Binding a loop-rich site on RlpA

The site on the probable endolytic peptidoglycan transglycosylase RlpA from Candidatus Marinimicrobia posed a problem of mixed chemistry. Built largely from loops, it placed aromatic rings and prolines among charged side chains, so a binder had to cover nonpolar surface without stranding polar groups. All structures and binding outcomes described here were computed, and none was measured.

Target sequence: MNYRVVFLGLSAILLFSCASSPRYTYERDYRRKTGEGIADLIKGVKHTAIMTASFYGKDFHGRKTSSGEIFDMYGLTAAHKTLPLGTIIKVTYLKTGKSVIVKINDRGPFIPGRDLDLSYGAAAKIGLDKDGVGKVKVTVIKWGDE

Starting minibinder, 69 residues: MVLYRYRKGDIVYLAKETDSGRWEFVGYLKGDKSSQRVIASFKNESSLKAYVEEFVEKYKNIKEEDEED

Backbone model:
């Protein structure tokens, strides 16, 4: 069941806090180019980027990740090509507005056009599991050492 | 044994038979083979070949590389 009632709350917040955008929703972030801000994020110049995210299939459960950890599909982890292993990020699914905090513990994804793979547990918390793939806003909380 | 090698930007793709006898399509960052991750795994070569043909057709600008051209 699709749920649109939440946007009334977002509209109210945006009316009080932001007047510069013709839209007071996450729709502008949704239209931003995938990959925007990734280079600046890696350099530490910016704290956020827009990424295309998917999630791991069940066949990866129990495999060793790039960090040496065993992948637990119900944990809260993610894979990224270049973010330091151990980095903590907040991932906001732009379709639902929901967020989850995950640790980067793996490399990839390597399918073209994808920037981030979430664990199933993380994807389920933000509703990405129902869509398979989607745009997310990524905010670095704490840099890993690798 | 590597059967095919492809490249798209900084990503290298290998289609290979593993020591366990499985047939895998993997990706990694150029210059960092420790980043290697399985994209798909099959029991037989024909399934791997079919997957790779569809993958290369679906995603534009993937170029096959021989080891030394």
């Amino acid at each position: 069941m699709n749920y649109r009632v939440v946007f009334l709350g977002l509209s109210a917040i945006l009316l009080f806090s932001c007047a510069s955008s013709p839209r007071y929703t996450y729709e502008r972030d949704y239209r931003r180019k995938t990959g925007e801000g990734i280079a600046d994020l890696i350099k530490g110049v910016k704290h956020t980027a827009i990424m295309t995210a998917s999630f791991y299939g069940k066949d990866f459960h129990g495999r060793k990740t790039s960090s040496g950890e065993i992948f637990d599909m119900y944990g809260l982890t993610a894979a990224h090509k270049t973010l330091p292993l151990g980095t903590i990020i907040k991932v906001t699914y732009l379709k639902t507005g929901k967020s989850v905090i995950v640790k980067i513990n793996d490399r990839g994804p390597f399918i073209p056009g994808r920037d981030l793979d979430l664990s199933y547990g993380a994807a389920a918390k933000i509703g990405l599991d129902k869509d398979g793939v989607g745009k997310v806003k990524v905010t670095v909380i704490k840099w890993g050492d690798e | 044994m590597v059967l095919y090698r492809y490249r798209k930007g900084d990503i290298v793709y290998l289609a290979k038979e593993t020591d366990s006898g499985r047939w895998e399509f993997v990706g990694y960052l150029k210059g960092d083979k420790s980043s290697q991750r399985v994209i798909a795994s099959f029991k037989n070569e024909s399934s791997l070949k079919a997957y790779v043909e569809e993958f290369v057709e679906k995603y534009k600008n993937i170029k096959e590389e021989d080891e030394e051209d």

The starting binder surrounded target Phe110 with Ile11, Tyr13, Leu29 and Arg37, while its Lys8, Phe55 and Tyr59 met target Pro112. Each mutant was made from, and compared with, the best design so far, termed the incumbent. Edits always name binder residues.

(1) Leu29Phe enlarged a residue of the binder's third strand that lay against target Lys81 and Phe110. The mutant was predicted to be a weaker binder than the incumbent. It had no reliable placement on the target; perhaps the rigid ring fitted poorly in this version of the interface.

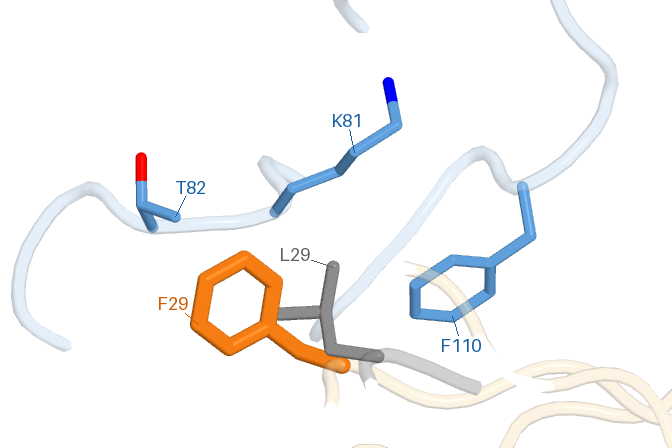
Leu29Phe near target Lys81, Thr82 and Phe110, with the old side chain gray, the new one orange and target residues blue. These views use one predicted model apiece and draw its polar contacts as dashes; only those that persist from model to model count as bonds in the text.

(2) Tyr59Leu removed a loop aromatic that rested on target Pro112. Given this edit, the binder was expected to bind worse. Its position became uncertain. Aromatic faces stack well against proline, and a branched aliphatic chain may have been a poor substitute.

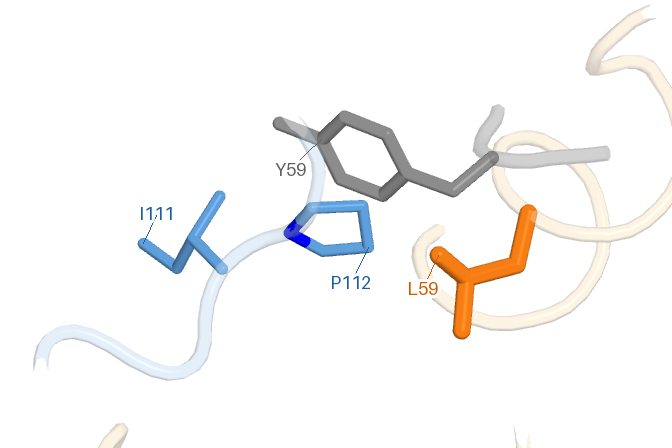
Tyr59Leu, overlaid on the earlier pose, near target Ile111 and Pro112.

(3) Tyr59Trp offered a larger ring at the same contact with target Pro112. With it applied, predicted binding was reduced. No dependable complex emerged, suggesting that aromatic character was insufficient and that tyrosine's dimensions or hydroxyl also mattered.

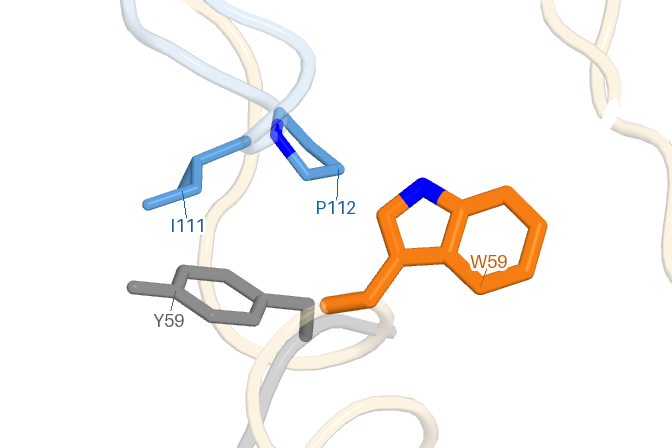
Tyr59Trp near target Ile111 and Pro112.

(4) Tyr59Ala cut the side chain covering target Pro112 back to a methyl group. By the model's reckoning, this mutant was weaker than the incumbent. It too lacked a credible pose. With smaller and larger replacements both disfavored, tyrosine appeared to suit the local shape.

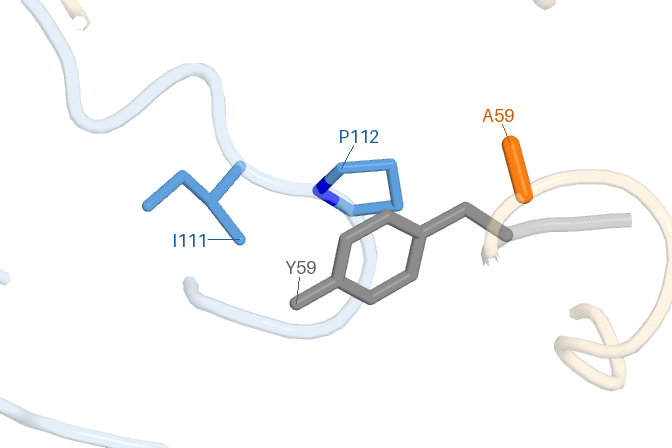
Tyr59Ala, overlaid on the earlier pose, near target Ile111 and Pro112.

(5) Lys8Ile/Leu29Ile/Arg37Leu altered three strand residues. Lys8 had touched target Pro112, and Leu29 target Lys81 and Phe110; Arg37 had lain against target Tyr56 and Phe110 and formed a salt bridge with target Asp117. The edits rendered the binder neither more nor less potent in the model. It docked differently, however: Ile8 had no persistent partner, Ile29 met target Ser99, Val100 and Ile101, and Leu37 met target Ile88, Ile101, Val102 and Lys103. The more hydrophobic face had apparently found an alternative patch, so the tie said little about the original site. The starting design was retained.

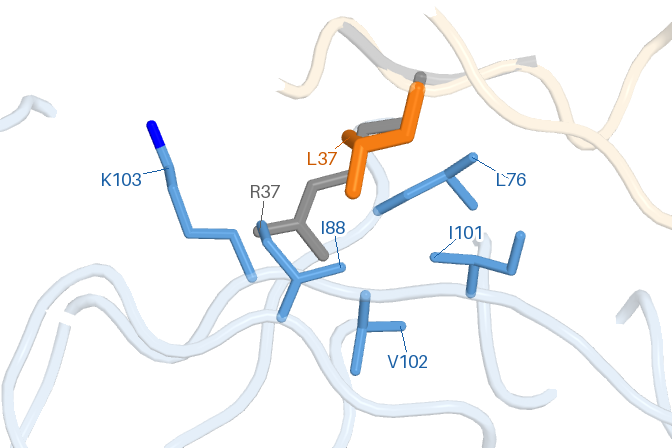
Arg37Leu, with the old binder overlaid on the new pose, near target Leu76, Ile88, Ile101, Val102 and Lys103.

(6) Arg37Trp/Phe55Met replaced the arginine paired with target Asp117 and a residue of the first helix that touched target Pro112. The mutant was computed to be weaker than the incumbent. It could not be placed with confidence. Added bulk at position 37, the lost charge or the lost ring at position 55 could each have been responsible.

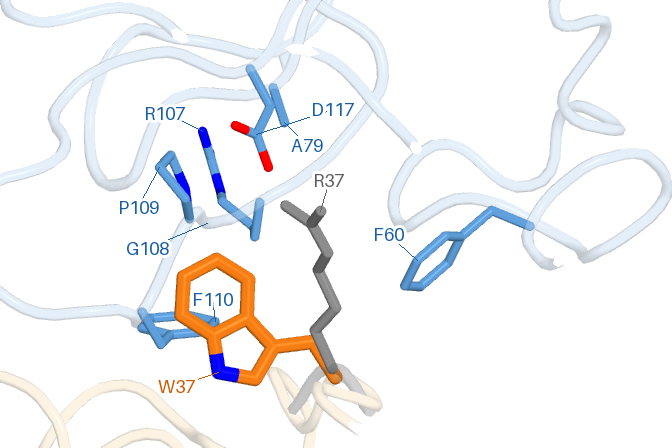
Arg37Trp, overlaid on the earlier pose, near target Phe60, Ala79, Arg107 to Phe110 and Asp117.

(7) Leu29Lys put a charge where leucine had met target Lys81 and Phe110. The binder was predicted to bind worse for it. No trustworthy pose resulted, plausibly because the amine was unwelcome beside another lysine and a nonpolar ring.

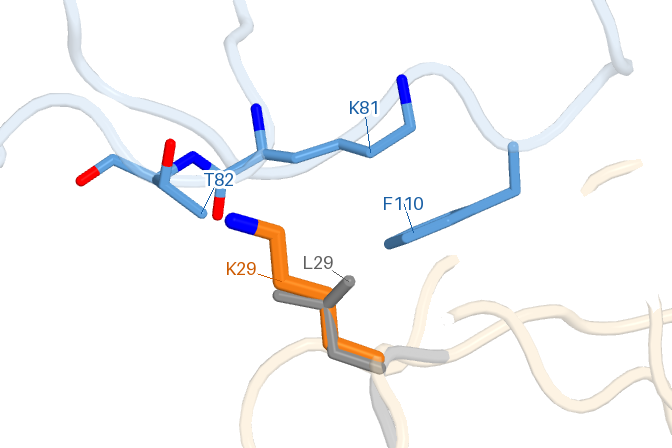
Leu29Lys, overlaid on the earlier pose, near target Lys81, Thr82 and Phe110.

(8) Arg37Gln neutralized the fourth-strand residue that touched target Tyr56 and Phe110 and paired with target Asp117. With this edit, modelled binding was maintained. Gln37 stayed against target Phe110 and hydrogen-bonded to the backbone of target Arg107, which may have offset the lost salt bridge. A positive charge thus seemed dispensable here, although the tie left the incumbent in place.

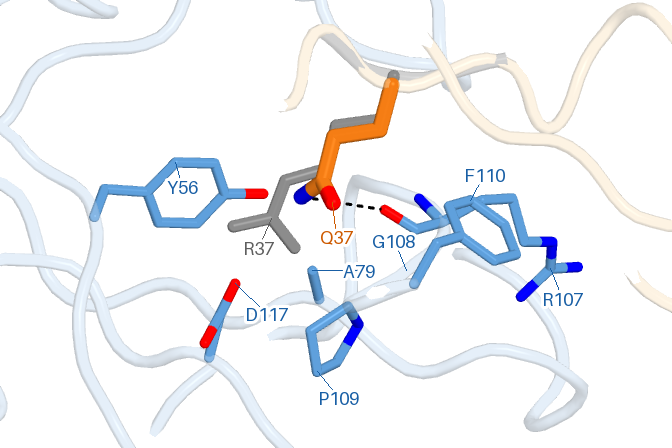
Arg37Gln, with the old binder overlaid on the new pose, near target Tyr56, Ala79, Arg107 to Phe110 and Asp117.

(9) Leu29Phe/Arg37Gly changed two neighbors of target Phe110, deleting the side chain that reached target Asp117. The model judged this mutant weaker than the incumbent. Its docking was unresolved. Glycine offered no side-chain contacts, but Leu29Phe had already been unfavorable alone, so the cost could not be apportioned.

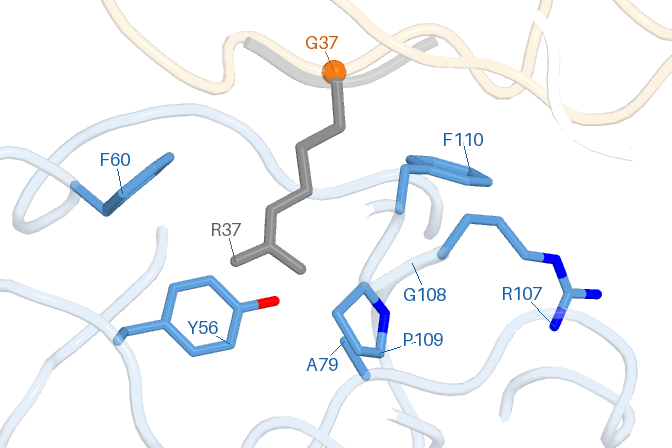
Arg37Gly, overlaid on the earlier pose, near target Tyr56, Phe60, Ala79 and Arg107 to Phe110.

(10) Leu29Trp/Ser34Thr/Arg37Leu changed the same two neighbors of target Phe110 and a loop serine that grazed target Ser66. These edits lowered the binder's predicted potency. No convincing complex formed. Crowding at position 29 or loss of hydrogen bonding at position 37 was plausible, but no edit was isolated.

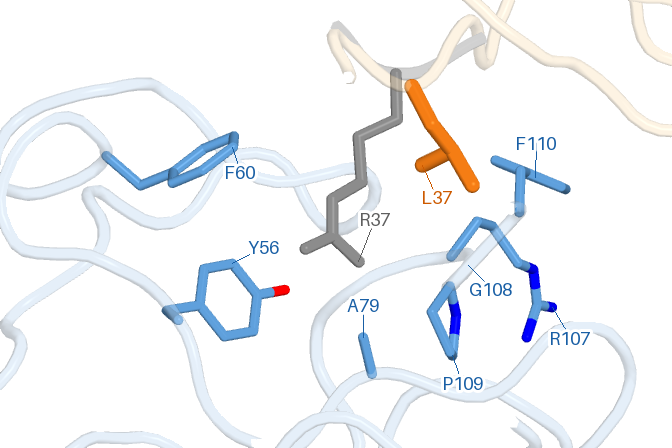
Arg37Leu, overlaid on the earlier pose, near target Tyr56, Phe60, Ala79 and Arg107 to Phe110.

(11) Val38Pro altered a fourth-strand residue in only marginal contact with target Phe60 and Arg63. The mutant was predicted to be a stronger binder than the incumbent. Pro38 settled against both residues, while binder Glu24 gained a salt bridge to target Arg63 and binder Ile39 reached target Phe110. Proline often disrupts strands, but here its ring probably complemented the phenylalanine and restrained the backbone usefully. This mutant became the incumbent.

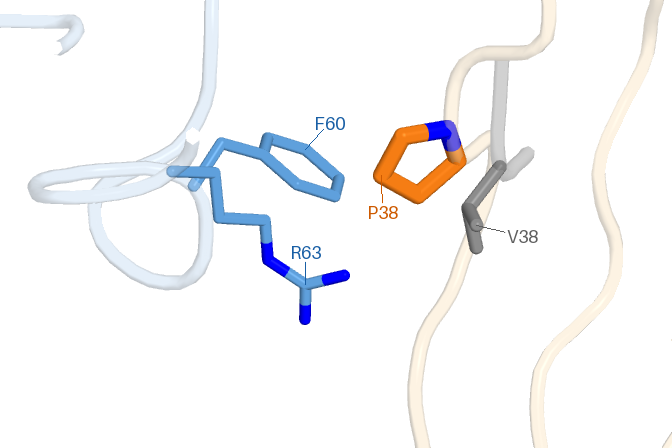
Val38Pro near target Phe60 and Arg63.

(12) Tyr28Met/Leu29Phe changed adjacent third-strand residues, of which Tyr28 skimmed target Phe110 and Leu29 leaned on it. Given both edits, the binder was expected to bind worse. The model found no secure orientation, leaving the role of each edit unclear.

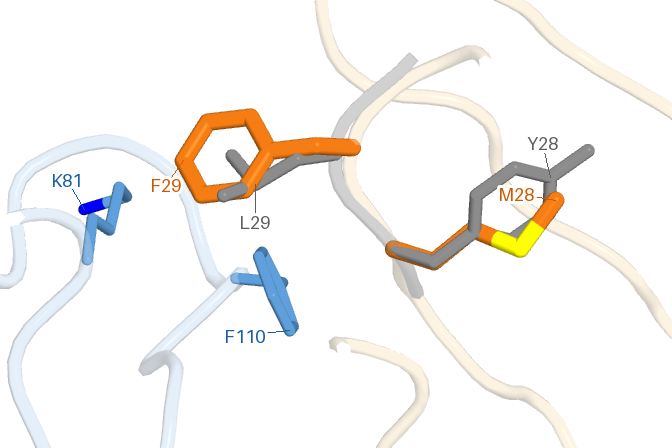
Tyr28Met/Leu29Phe, overlaid on the earlier pose, near target Lys81 and Phe110.

(13) Leu29Phe was applied alone to the Pro38 incumbent, whose leucine contacted target Phe110. Predicted binding was reduced. Phe29 reached target Lys81 as well as Phe110, but binder Ile39 lost its hold on the latter. In this setting the larger ring seemed to gain contact at another residue's expense.

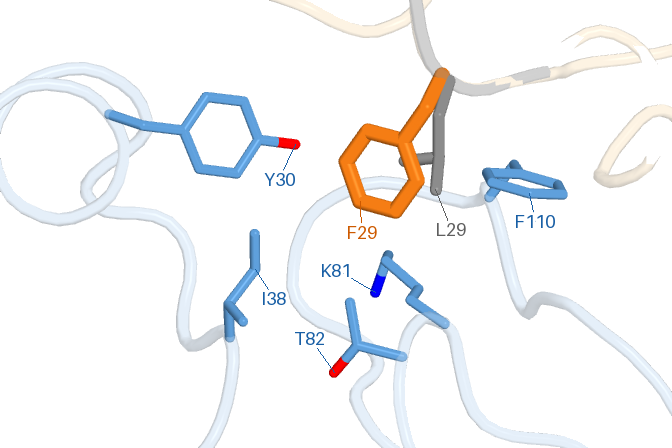
Leu29Phe, with the old binder overlaid on the new pose, near target Lys81, Thr82 and Phe110.

(14) Lys8Leu/Tyr28Arg/Arg37His replaced the lysine on target Pro112, the tyrosine at the edge of target Phe110, and Arg37. In the incumbent, that arginine touched target Phe110, hydrogen-bonded to target Ser66 and the Thr65 backbone, and formed a salt bridge with target Asp106. By the model's reckoning, the mutant was a far stronger binder. In a shifted pose, His37 nestled against target Tyr56 and Arg107 to Phe110, hydrogen-bonding to target Asp106, Asp117 and the Arg107 backbone. Leu8 and Arg28 made only glancing contacts. Binder Pro38 exchanged target Arg63 for Tyr56, while binder Ile39 and Tyr59 lost target Phe110 and Ile111, respectively. A compact ring with polar nitrogens plausibly suited this partly aromatic, partly acidic pocket, although the gain could be assigned only to the three edits together. All were carried forward.

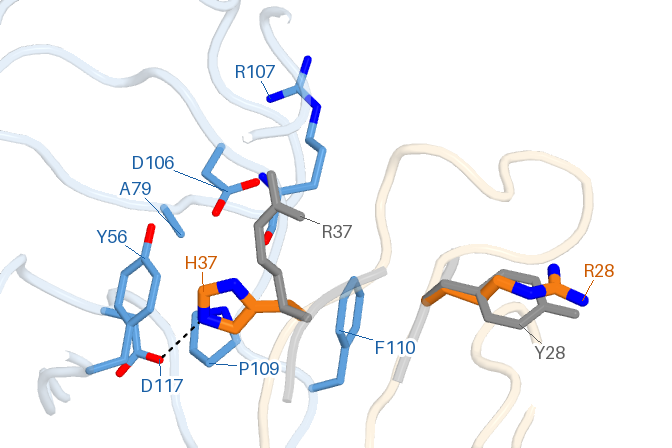
Tyr28Arg and Arg37His, with the old binder overlaid on the new pose, near target Tyr56, Ala79, Asp106, Arg107, Pro109, Phe110 and Asp117.

(15) Leu29Phe/Gln36Glu changed the leucine on target Phe110 and a loop glutamine with no lasting target contact. The pair rendered the binder more potent in the model. The pose moved again, with Phe29 lying against target Tyr26, Lys81 and Phe110, and Glu36 just brushing target Asp106. The remodelled interface may have accommodated the previously disfavored ring, but a contribution from Glu36 could not be excluded. This mutant became the incumbent.

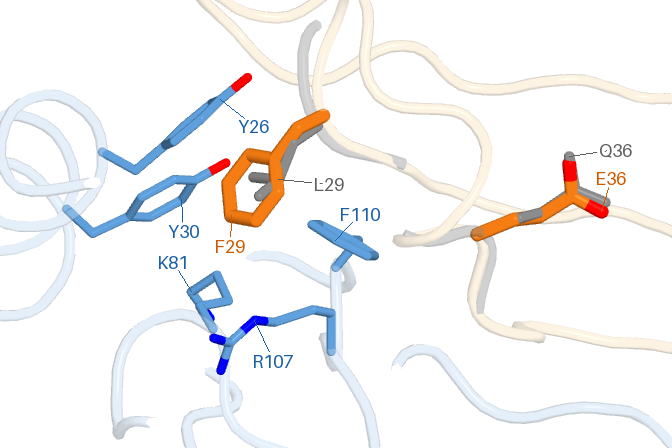
Leu29Phe/Gln36Glu, with the old binder overlaid on the new pose, near target Tyr26, Tyr30, Lys81, Arg107 and Phe110.

(16) Arg28Tyr restored the original residue where arginine only grazed target Phe110. The mutant was computed to be weaker than the incumbent. Tyr28 made similarly slight contact, but the pose shifted and binder Phe55 parted from target Ile111. The local contacts did not explain the preference for arginine, which may have acted indirectly.

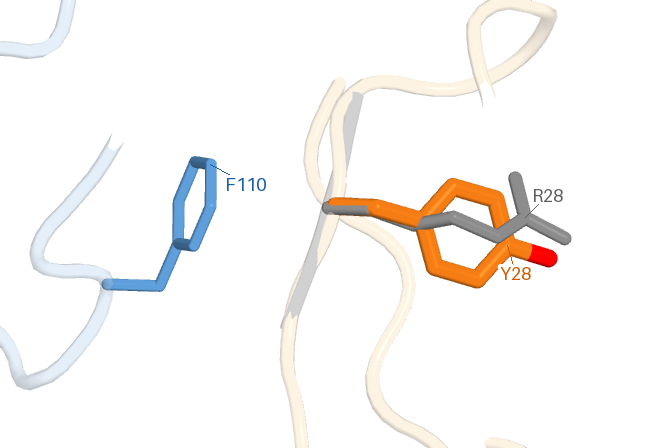
Arg28Tyr, with the old binder overlaid on the new pose, near target Phe110.

(17) Glu24Trp/Arg28Tyr/Ala40Lys replaced the third-strand glutamate paired with target Arg63, the arginine bordering target Phe110, and a fourth-strand alanine that skimmed target Phe60. So edited, the binder was expected to bind worse. Trp24 lay against target Phe60 and Arg63 at the cost of the salt bridge, while Tyr28 and Lys40 remained peripheral. The pose shifted and binder Phe55 again left target Ile111. Because Arg28Tyr alone had also done this, the other edits could not be judged separately.

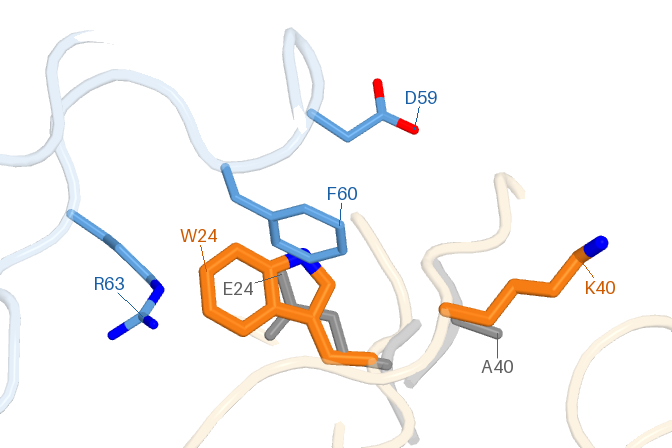
Glu24Trp and Ala40Lys, with the old binder overlaid on the new pose, near target Asp59, Phe60 and Arg63.

The best design overall was mutant 15, carrying Lys8Leu/Tyr28Arg/Leu29Phe/Gln36Glu/Arg37His/Val38Pro. It was predicted to bind far better than the starting design, and its interface was modelled with confidence.

Final sequence: MVLYRYRLGDIVYLAKETDSGRWEFVGRFKGDKSSEHPIASFKNESSLKAYVEEFVEKYKNIKEEDEED

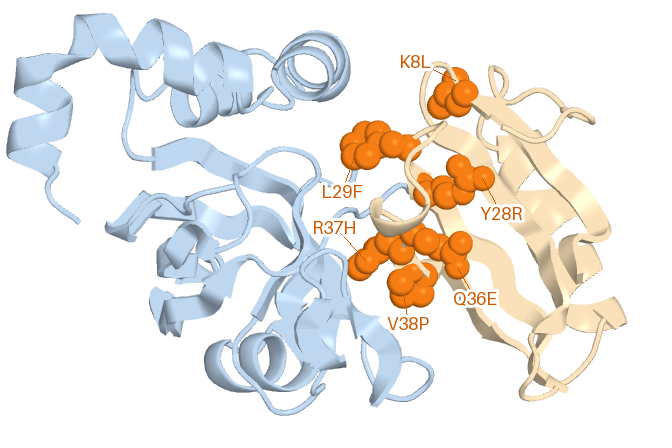
The final complex, with the target pale blue, the binder pale orange and side chains that differ from the start as orange spheres.

Taken together, the predictions favored nonpolar cover for the target's Phe110 to Pro112 loop. Binder Ile11, Tyr13 and Phe29 enclosed target Phe110, with Tyr13 also hydrogen-bonding to its backbone; binder Ile39, Phe55 and Tyr59 covered target Ile111, and Tyr59 also lay on target Pro112. The best design held histidine at position 37, within hydrogen-bonding reach of target Asp106 and Asp117, and proline at position 38, against target Tyr56 and Phe60. At the rim, binder Arg22 and Glu24 supplied opposite charges to target Asp59 and Arg63.

The predictions argued against leucine, tryptophan or alanine at binder position 59, lysine at position 29, and a return from arginine to tyrosine at position 28. Glycine and tryptophan at position 37 appeared only in unfavorable combinations. Position 29 suited a hydrophobic side chain whose best size seemed to depend on its surroundings: phenylalanine was favored only alongside Glu36, once Leu8, Arg28, His37 and Pro38 were in place.